Student: What surface does the binder cover on this target, a thioesterase superfamily protein from Trueperaceae?

Tutor: It covers a stretch of strands, the arginine-rich loops beside them and part of a helix. The structures and binding effects here are computed, so they may be plausible but are not measured.

Student: The target sequence is MRPTLTLRVRFAETDQMGIAHHSAYVVWFEAARVEWLRARGMSYRALEEEGVSLAVSALNVLYHQSTRFDDELSVQAEMTELKSRRVRYRYEITRGGERVASGESVHTPVDRRGRVVRLPQAWLQALEKHVAPL

The starting design, a 66-residue minibinder, is SIFSEEEQKKYGELYELYKKDEKAAAEAAKKYLKGNKENSDYEDEDDEEDWYNFLRVILQIYLQNQ

How do they meet?

Tutor: The binder's acidic stretch from D44 to D50 faces the target's K83, R85, R86, R88 and R118. The binder's fourth helix lies across the target's S57, T108 and V116. Each trial changes the parent, meaning the best design so far.

Student: What does F54->Y/R56->A do in that fourth helix?

Tutor: Computed binding goes down. Y54 keeps the phenylalanine's packing on the target's R85, T108 and V116, and position 56 only grazes the target's S57 either way. Other contacts slip, including binder I58 on target V116, but neither change can be singled out.

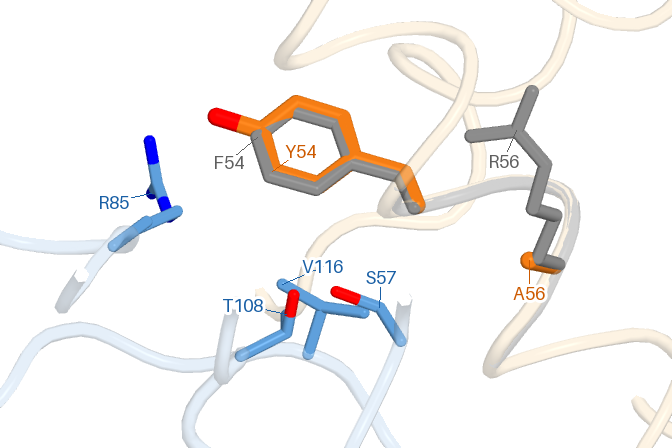
F54->Y/R56->A near target S57, R85, T108 and V116, with old side chains gray, new ones orange and target residues blue. These views use one predicted model apiece and draw its polar contacts as dashes; only those that persist from model to model count as bonds in the text.

Student: What about D44->N/V57->A?

Tutor: Computed binding falls sharply, with no reliable placement of the binder. In the parent, loop residue D44 hydrogen-bonds to the target's S84 and pairs with its R118, while helical V57 rests on target A55, S57 and T108. Losing charge, nonpolar bulk or both could matter.

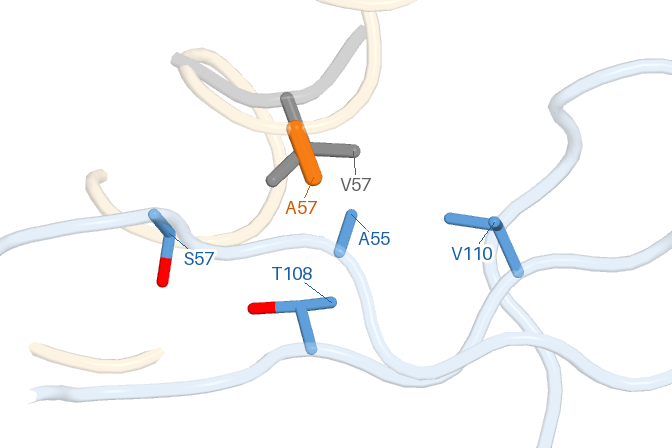
V57->A with target A55, S57, T108 and V110.

Student: And L33->F/V57->N?

Tutor: The pair is predicted to be very harmful, and the docking becomes uncertain. L33, in the second helix, normally lies against the target's R85 and V116. A ring may crowd that spot, while asparagine puts a polar amide where valine packed.

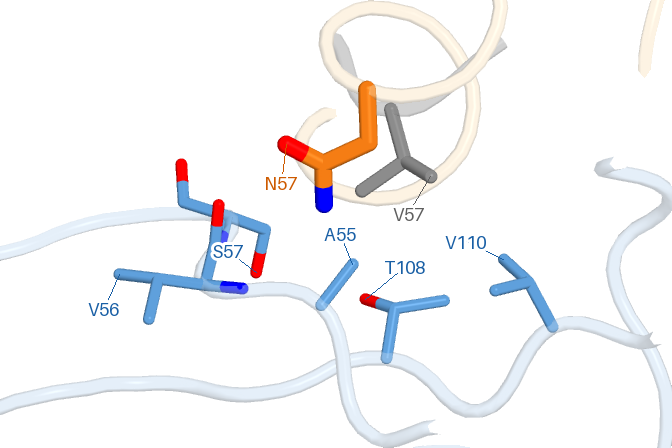
V57->N, laid onto the parent's pose, with target A55, V56, S57, T108 and V110.

Student: How does E7->S/E49->D fare?

Tutor: Computed binding drops steeply, and no dependable pose emerges. E7, in the first helix, loses the charge that paired with the target's R113. Aspartate keeps the charge of E49, in the fourth helix, but may be too short to bridge the target's R86 and R88.

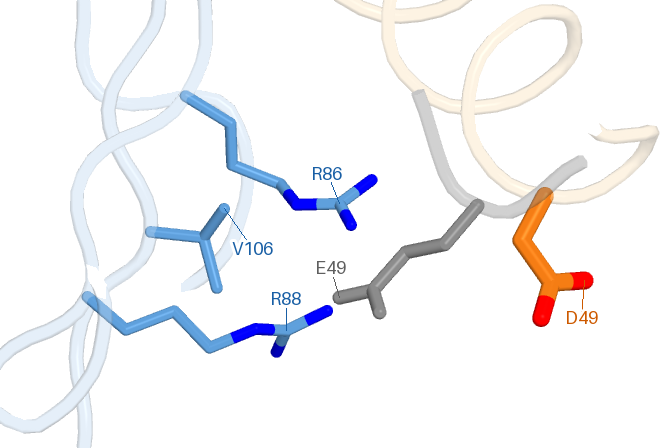
E49->D with target R86, R88 and V106.

Student: Suppose the changes are L33->Y/F54->L?

Tutor: Computed binding goes far down, leaving the binder's position unresolved. Both original residues touch the target's R85 and V116. Enlarging one while shrinking the other may spoil their shared fit.

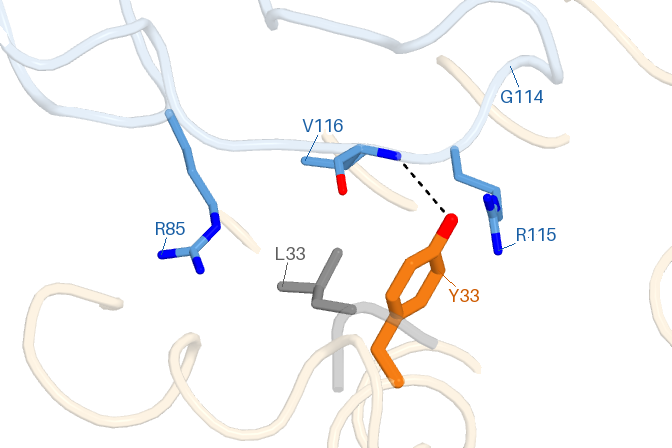
L33->Y with target R85, G114, R115 and V116.

Student: What comes of D44->S/N53->V?

Tutor: This is predicted to be very harmful, with no trustworthy pose. Serine can hydrogen-bond but cannot replace D44's salt bridge to the target's R118. Valine also puts a branched side chain, less suited to a helix, where N53 meets the target's S57.

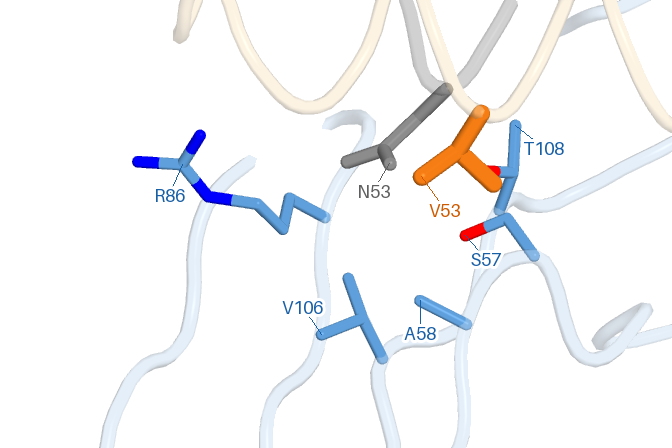
N53->V, laid onto the parent's pose, with target S57, A58, R86, V106 and T108.

Student: What if L33->Y is paired differently, in L33->Y/I61->M?

Tutor: Computed binding goes down. Y33 hydrogen-bonds to the backbone of the target's V116 and packs against it, but leaves target R85. M61, in the fourth helix, still touches target G114. Binder V57 loses target A55 and binder I58 loses target V116, so the new bond may not repay the looser packing.

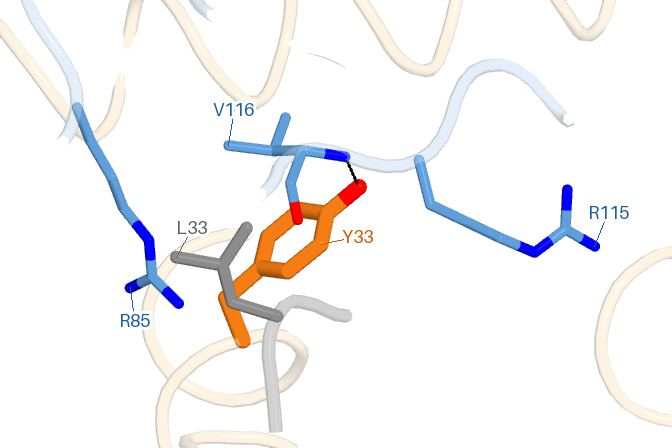
L33->Y with target R85, R115 and V116.

Student: How about F3->S/E49->W?

Tutor: A large loss of binding is predicted, and the pose is uncertain. F3, in the opening loop, only brushes the target's R113, though it could support the binder's own fold. Tryptophan removes the acid that suits the target's R86 and R88.

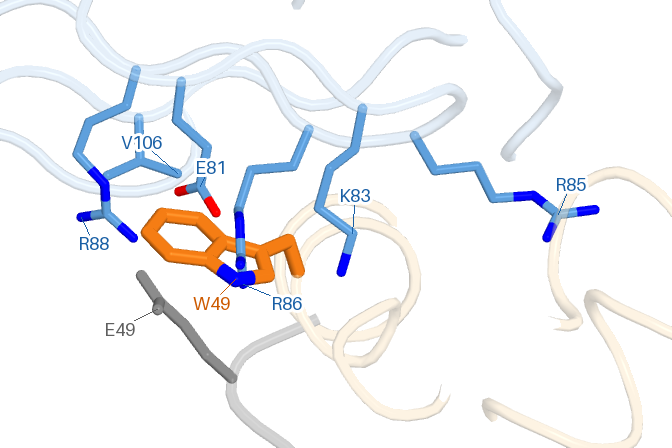
E49->W, laid onto the parent's pose, with target E81, K83, R85, R86, R88 and V106.

Student: What do aromatic rings do near the start of the chain, in I2->Y/E7->F?

Tutor: Computed binding plunges, with no convincing placement. In the parent, I2 leans on the target's R113 and E7 forms a salt bridge with it. Rings can stack on arginine, but these may not fit, and neither offers a negative charge.

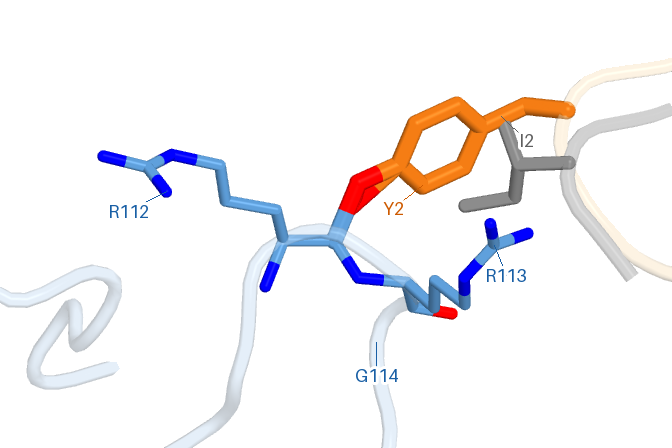
I2->Y with target R112, R113 and G114.

Student: And F3->V/E49->Q?

Tutor: These are predicted to be very harmful, again without a settled pose. Glutamine has glutamate's length but cannot form salt bridges with the target's R86 and R88. Position 49 may need both reach and charge, though the loss of the F3 ring clouds that inference.

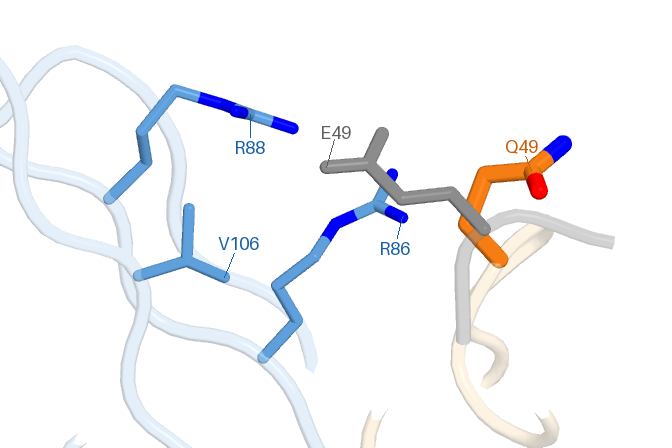
E49->Q, laid onto the parent's pose, with target R86, R88 and V106.

Student: What happens with E45->Q/D50->Y?

Tutor: Computed binding goes down heavily, and the complex is poorly defined. Loop residue E45 binds the target's K83 through its backbone, which glutamine could also do. Helical D50 pairs with the target's K83 and R86 through its charge, making tyrosine the likelier problem.

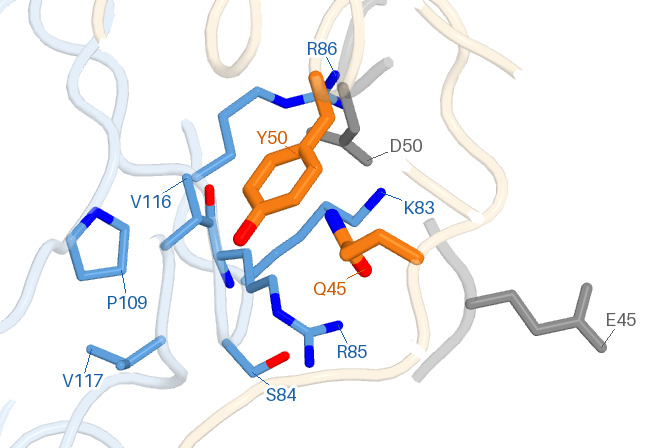
E45->Q/D50->Y, laid onto the parent's pose, with target K83, S84, R85, R86, P109, V116 and V117.

Student: What about D44->Y/D46->W in the acidic loop?

Tutor: They are predicted to be harmful, and the pose shifts. Y44 finds no lasting contact, giving up the target's S84 and R118. W46 trades a salt bridge with target R85 for packing on target R85 and V116, which binder L33 leaves. Binder E45 now pairs with target R85 and R118, apparently without making up the loss.

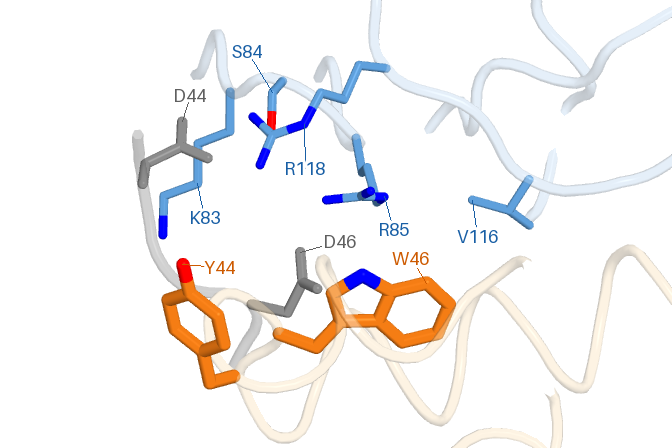
D44->Y/D46->W with target K83, S84, R85, V116 and R118.

Student: How do the loop changes N36->F/Y42->N turn out?

Tutor: Computed binding goes down, despite new contacts. Position 36 goes from grazing the target's V117 to packing on its R115. N42 keeps the tyrosine's contact with target Q121 and L124, loses the bond to target E128, and gains target S84, R118 and L119. Meanwhile binder F54 leaves target R85 and T108, and binder L33 leaves target V116, which may outweigh those gains.

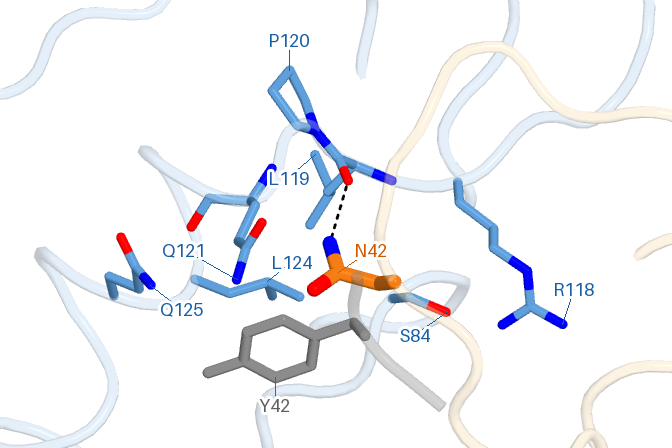
Y42->N with target S84, R118, L119, P120, Q121, L124 and Q125.

Student: And Y42->R/N53->D?

Tutor: Computed binding drops a long way, with no reliable pose. Arginine replaces the ring lying on the target's Q121 and L124 and brings positive charge near its R118. Aspartate adds charge by the target's neutral S57. Either could be responsible.

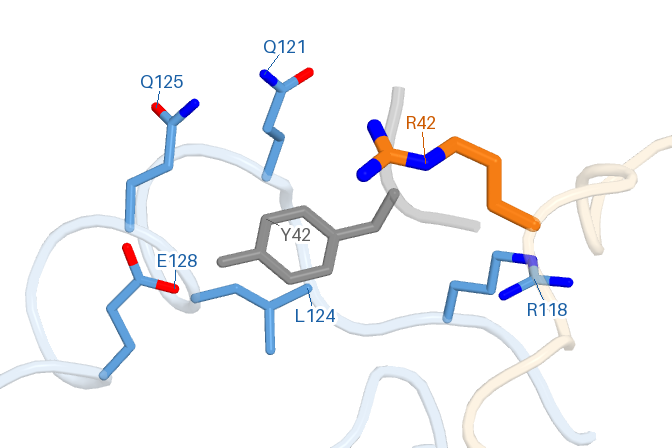
Y42->R, laid onto the parent's pose, with target R118, Q121, L124, Q125 and E128.

Student: What is the effect of D47->A/F54->W?

Tutor: It is predicted to be very harmful, and the binder cannot be placed with confidence. Alanine removes the loop's acid at 47, which pairs with the target's K83 and R86. Tryptophan may be too large for F54's place against target R85, T108 and V116.

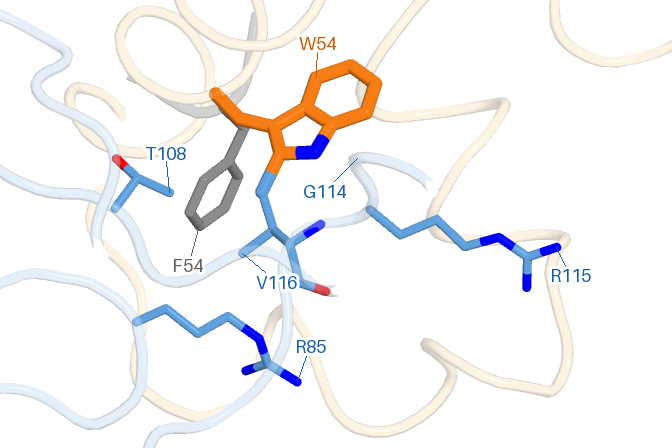
F54->W with target R85, T108, G114, R115 and V116.

Student: What about S4->G/L33->V?

Tutor: Computed binding goes up, so this becomes the parent. V33 keeps leucine's packing on the target's R85 and V116, and loop position 4 still only skims its R113. Binder I2 loses its packing on target R113, but binder E7, Y11 and K34 gain contacts with target R115, G114 and R85, respectively. A more flexible loop or a smaller side chain may let the binder settle differently.

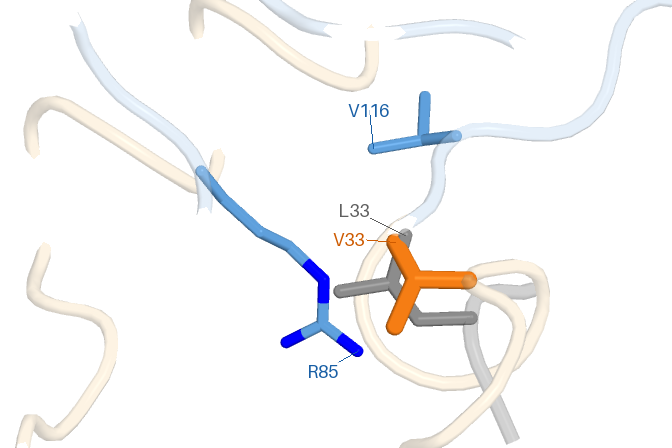
L33->V with target R85 and V116.

Student: From this parent, what does V33->L/D50->S do?

Tutor: Computed binding falls steeply, and the pose becomes doubtful. Leucine restores the starting residue beside the target's R85 and V116. Serine, like tyrosine earlier, removes the charge facing the target's K83 and R86, so position 50 is the stronger suspect.

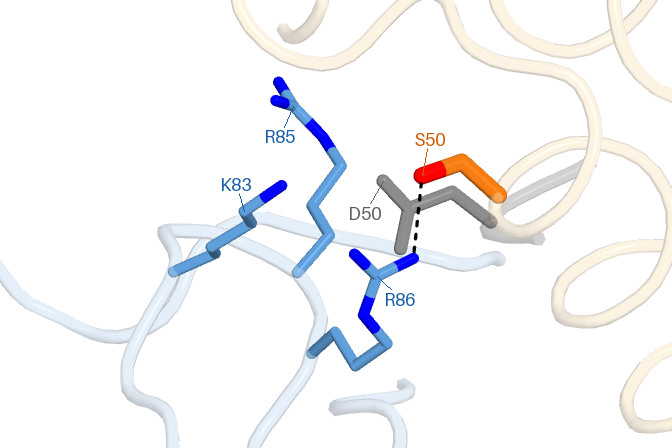
D50->S with target K83, R85 and R86.

Student: And I2->W/V33->L?

Tutor: That is predicted to be very harmful. Where I2 only brushed the target's R112 and R113, W2 makes a backbone hydrogen bond with its G114. L33 touches target V116 but not R85. Binder E38 takes over from E7 in pairing with target R115, and binder N39 replaces K34 in bonding to target R85. These exchanges don't explain so large a loss.

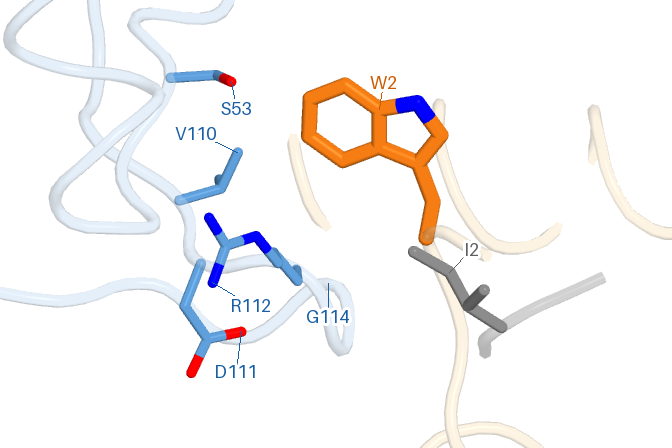
I2->W, with the parent laid onto the new pose, beside target S53, V110, D111, R112 and G114.

Student: What happens with V33->L/I58->Q?

Tutor: Computed binding goes up, and both changes are kept. L33 packs on the target's R85, leaving its V116. In the fourth helix, I58 only packed on target V116, whereas Q58 packs on target R115 and V116 and hydrogen-bonds to the backbone of G114 and V116. An amide suits exposed loop backbone, so it plausibly drives the gain, though it is not tested alone. Binder D46 also gains target R118, while the Y11 and K34 bonds disappear.

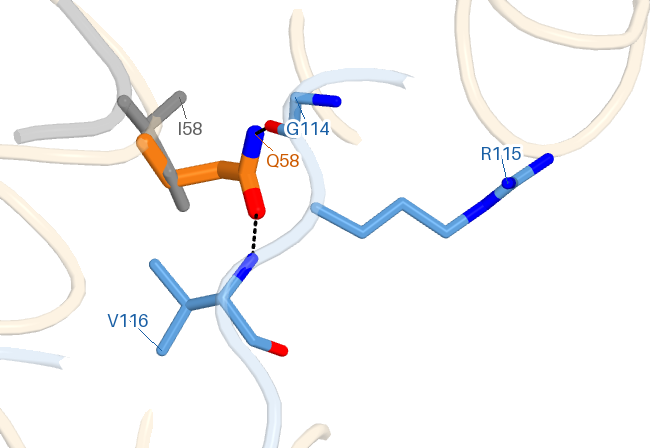
I58->Q with target G114, R115 and V116.

Student: Which design is best overall?

Tutor: That one, with a confidently modelled interface and computed binding far above the start. Since position 33 is leucine again, its net changes are S4->G/I58->Q.

Its sequence is SIFGEEEQKKYGELYELYKKDEKAAAEAAKKYLKGNKENSDYEDEDDEEDWYNFLRVQLQIYLQNQ

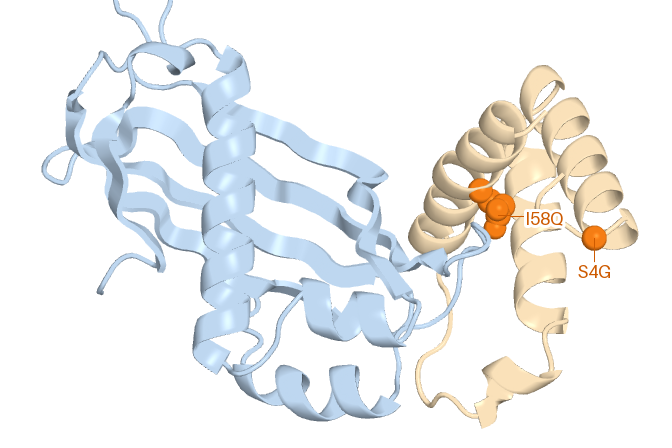
The final complex, with the target pale blue, the binder pale orange and side chains that differ from the start as orange spheres.

Student: So what does this target want from a binder?

Tutor: The predictions favor acids at binder positions 44, 46, 47, 49 and 50, facing the target's K83, R85, R86, R88 and R118, with glutamate at 49 and another at 7 for target R115. They favor keeping binder Y42 on target Q121 and L124, and N53 on target S57. Nonpolar F54, V57 and I61 cover the target's T108, V110, G114 and V116, with leucine or valine at 33 by target R85. At 58 they favor glutamine, which can both pack and bond to the target's loop backbone.

Because the changes come in pairs, individual preferences remain inferences. Still, the predictions argue against neutralizing the acids, putting large rings at 2 or 33, replacing F54, or making V57 smaller or polar. New contacts that displace existing packing do not reliably improve computed binding.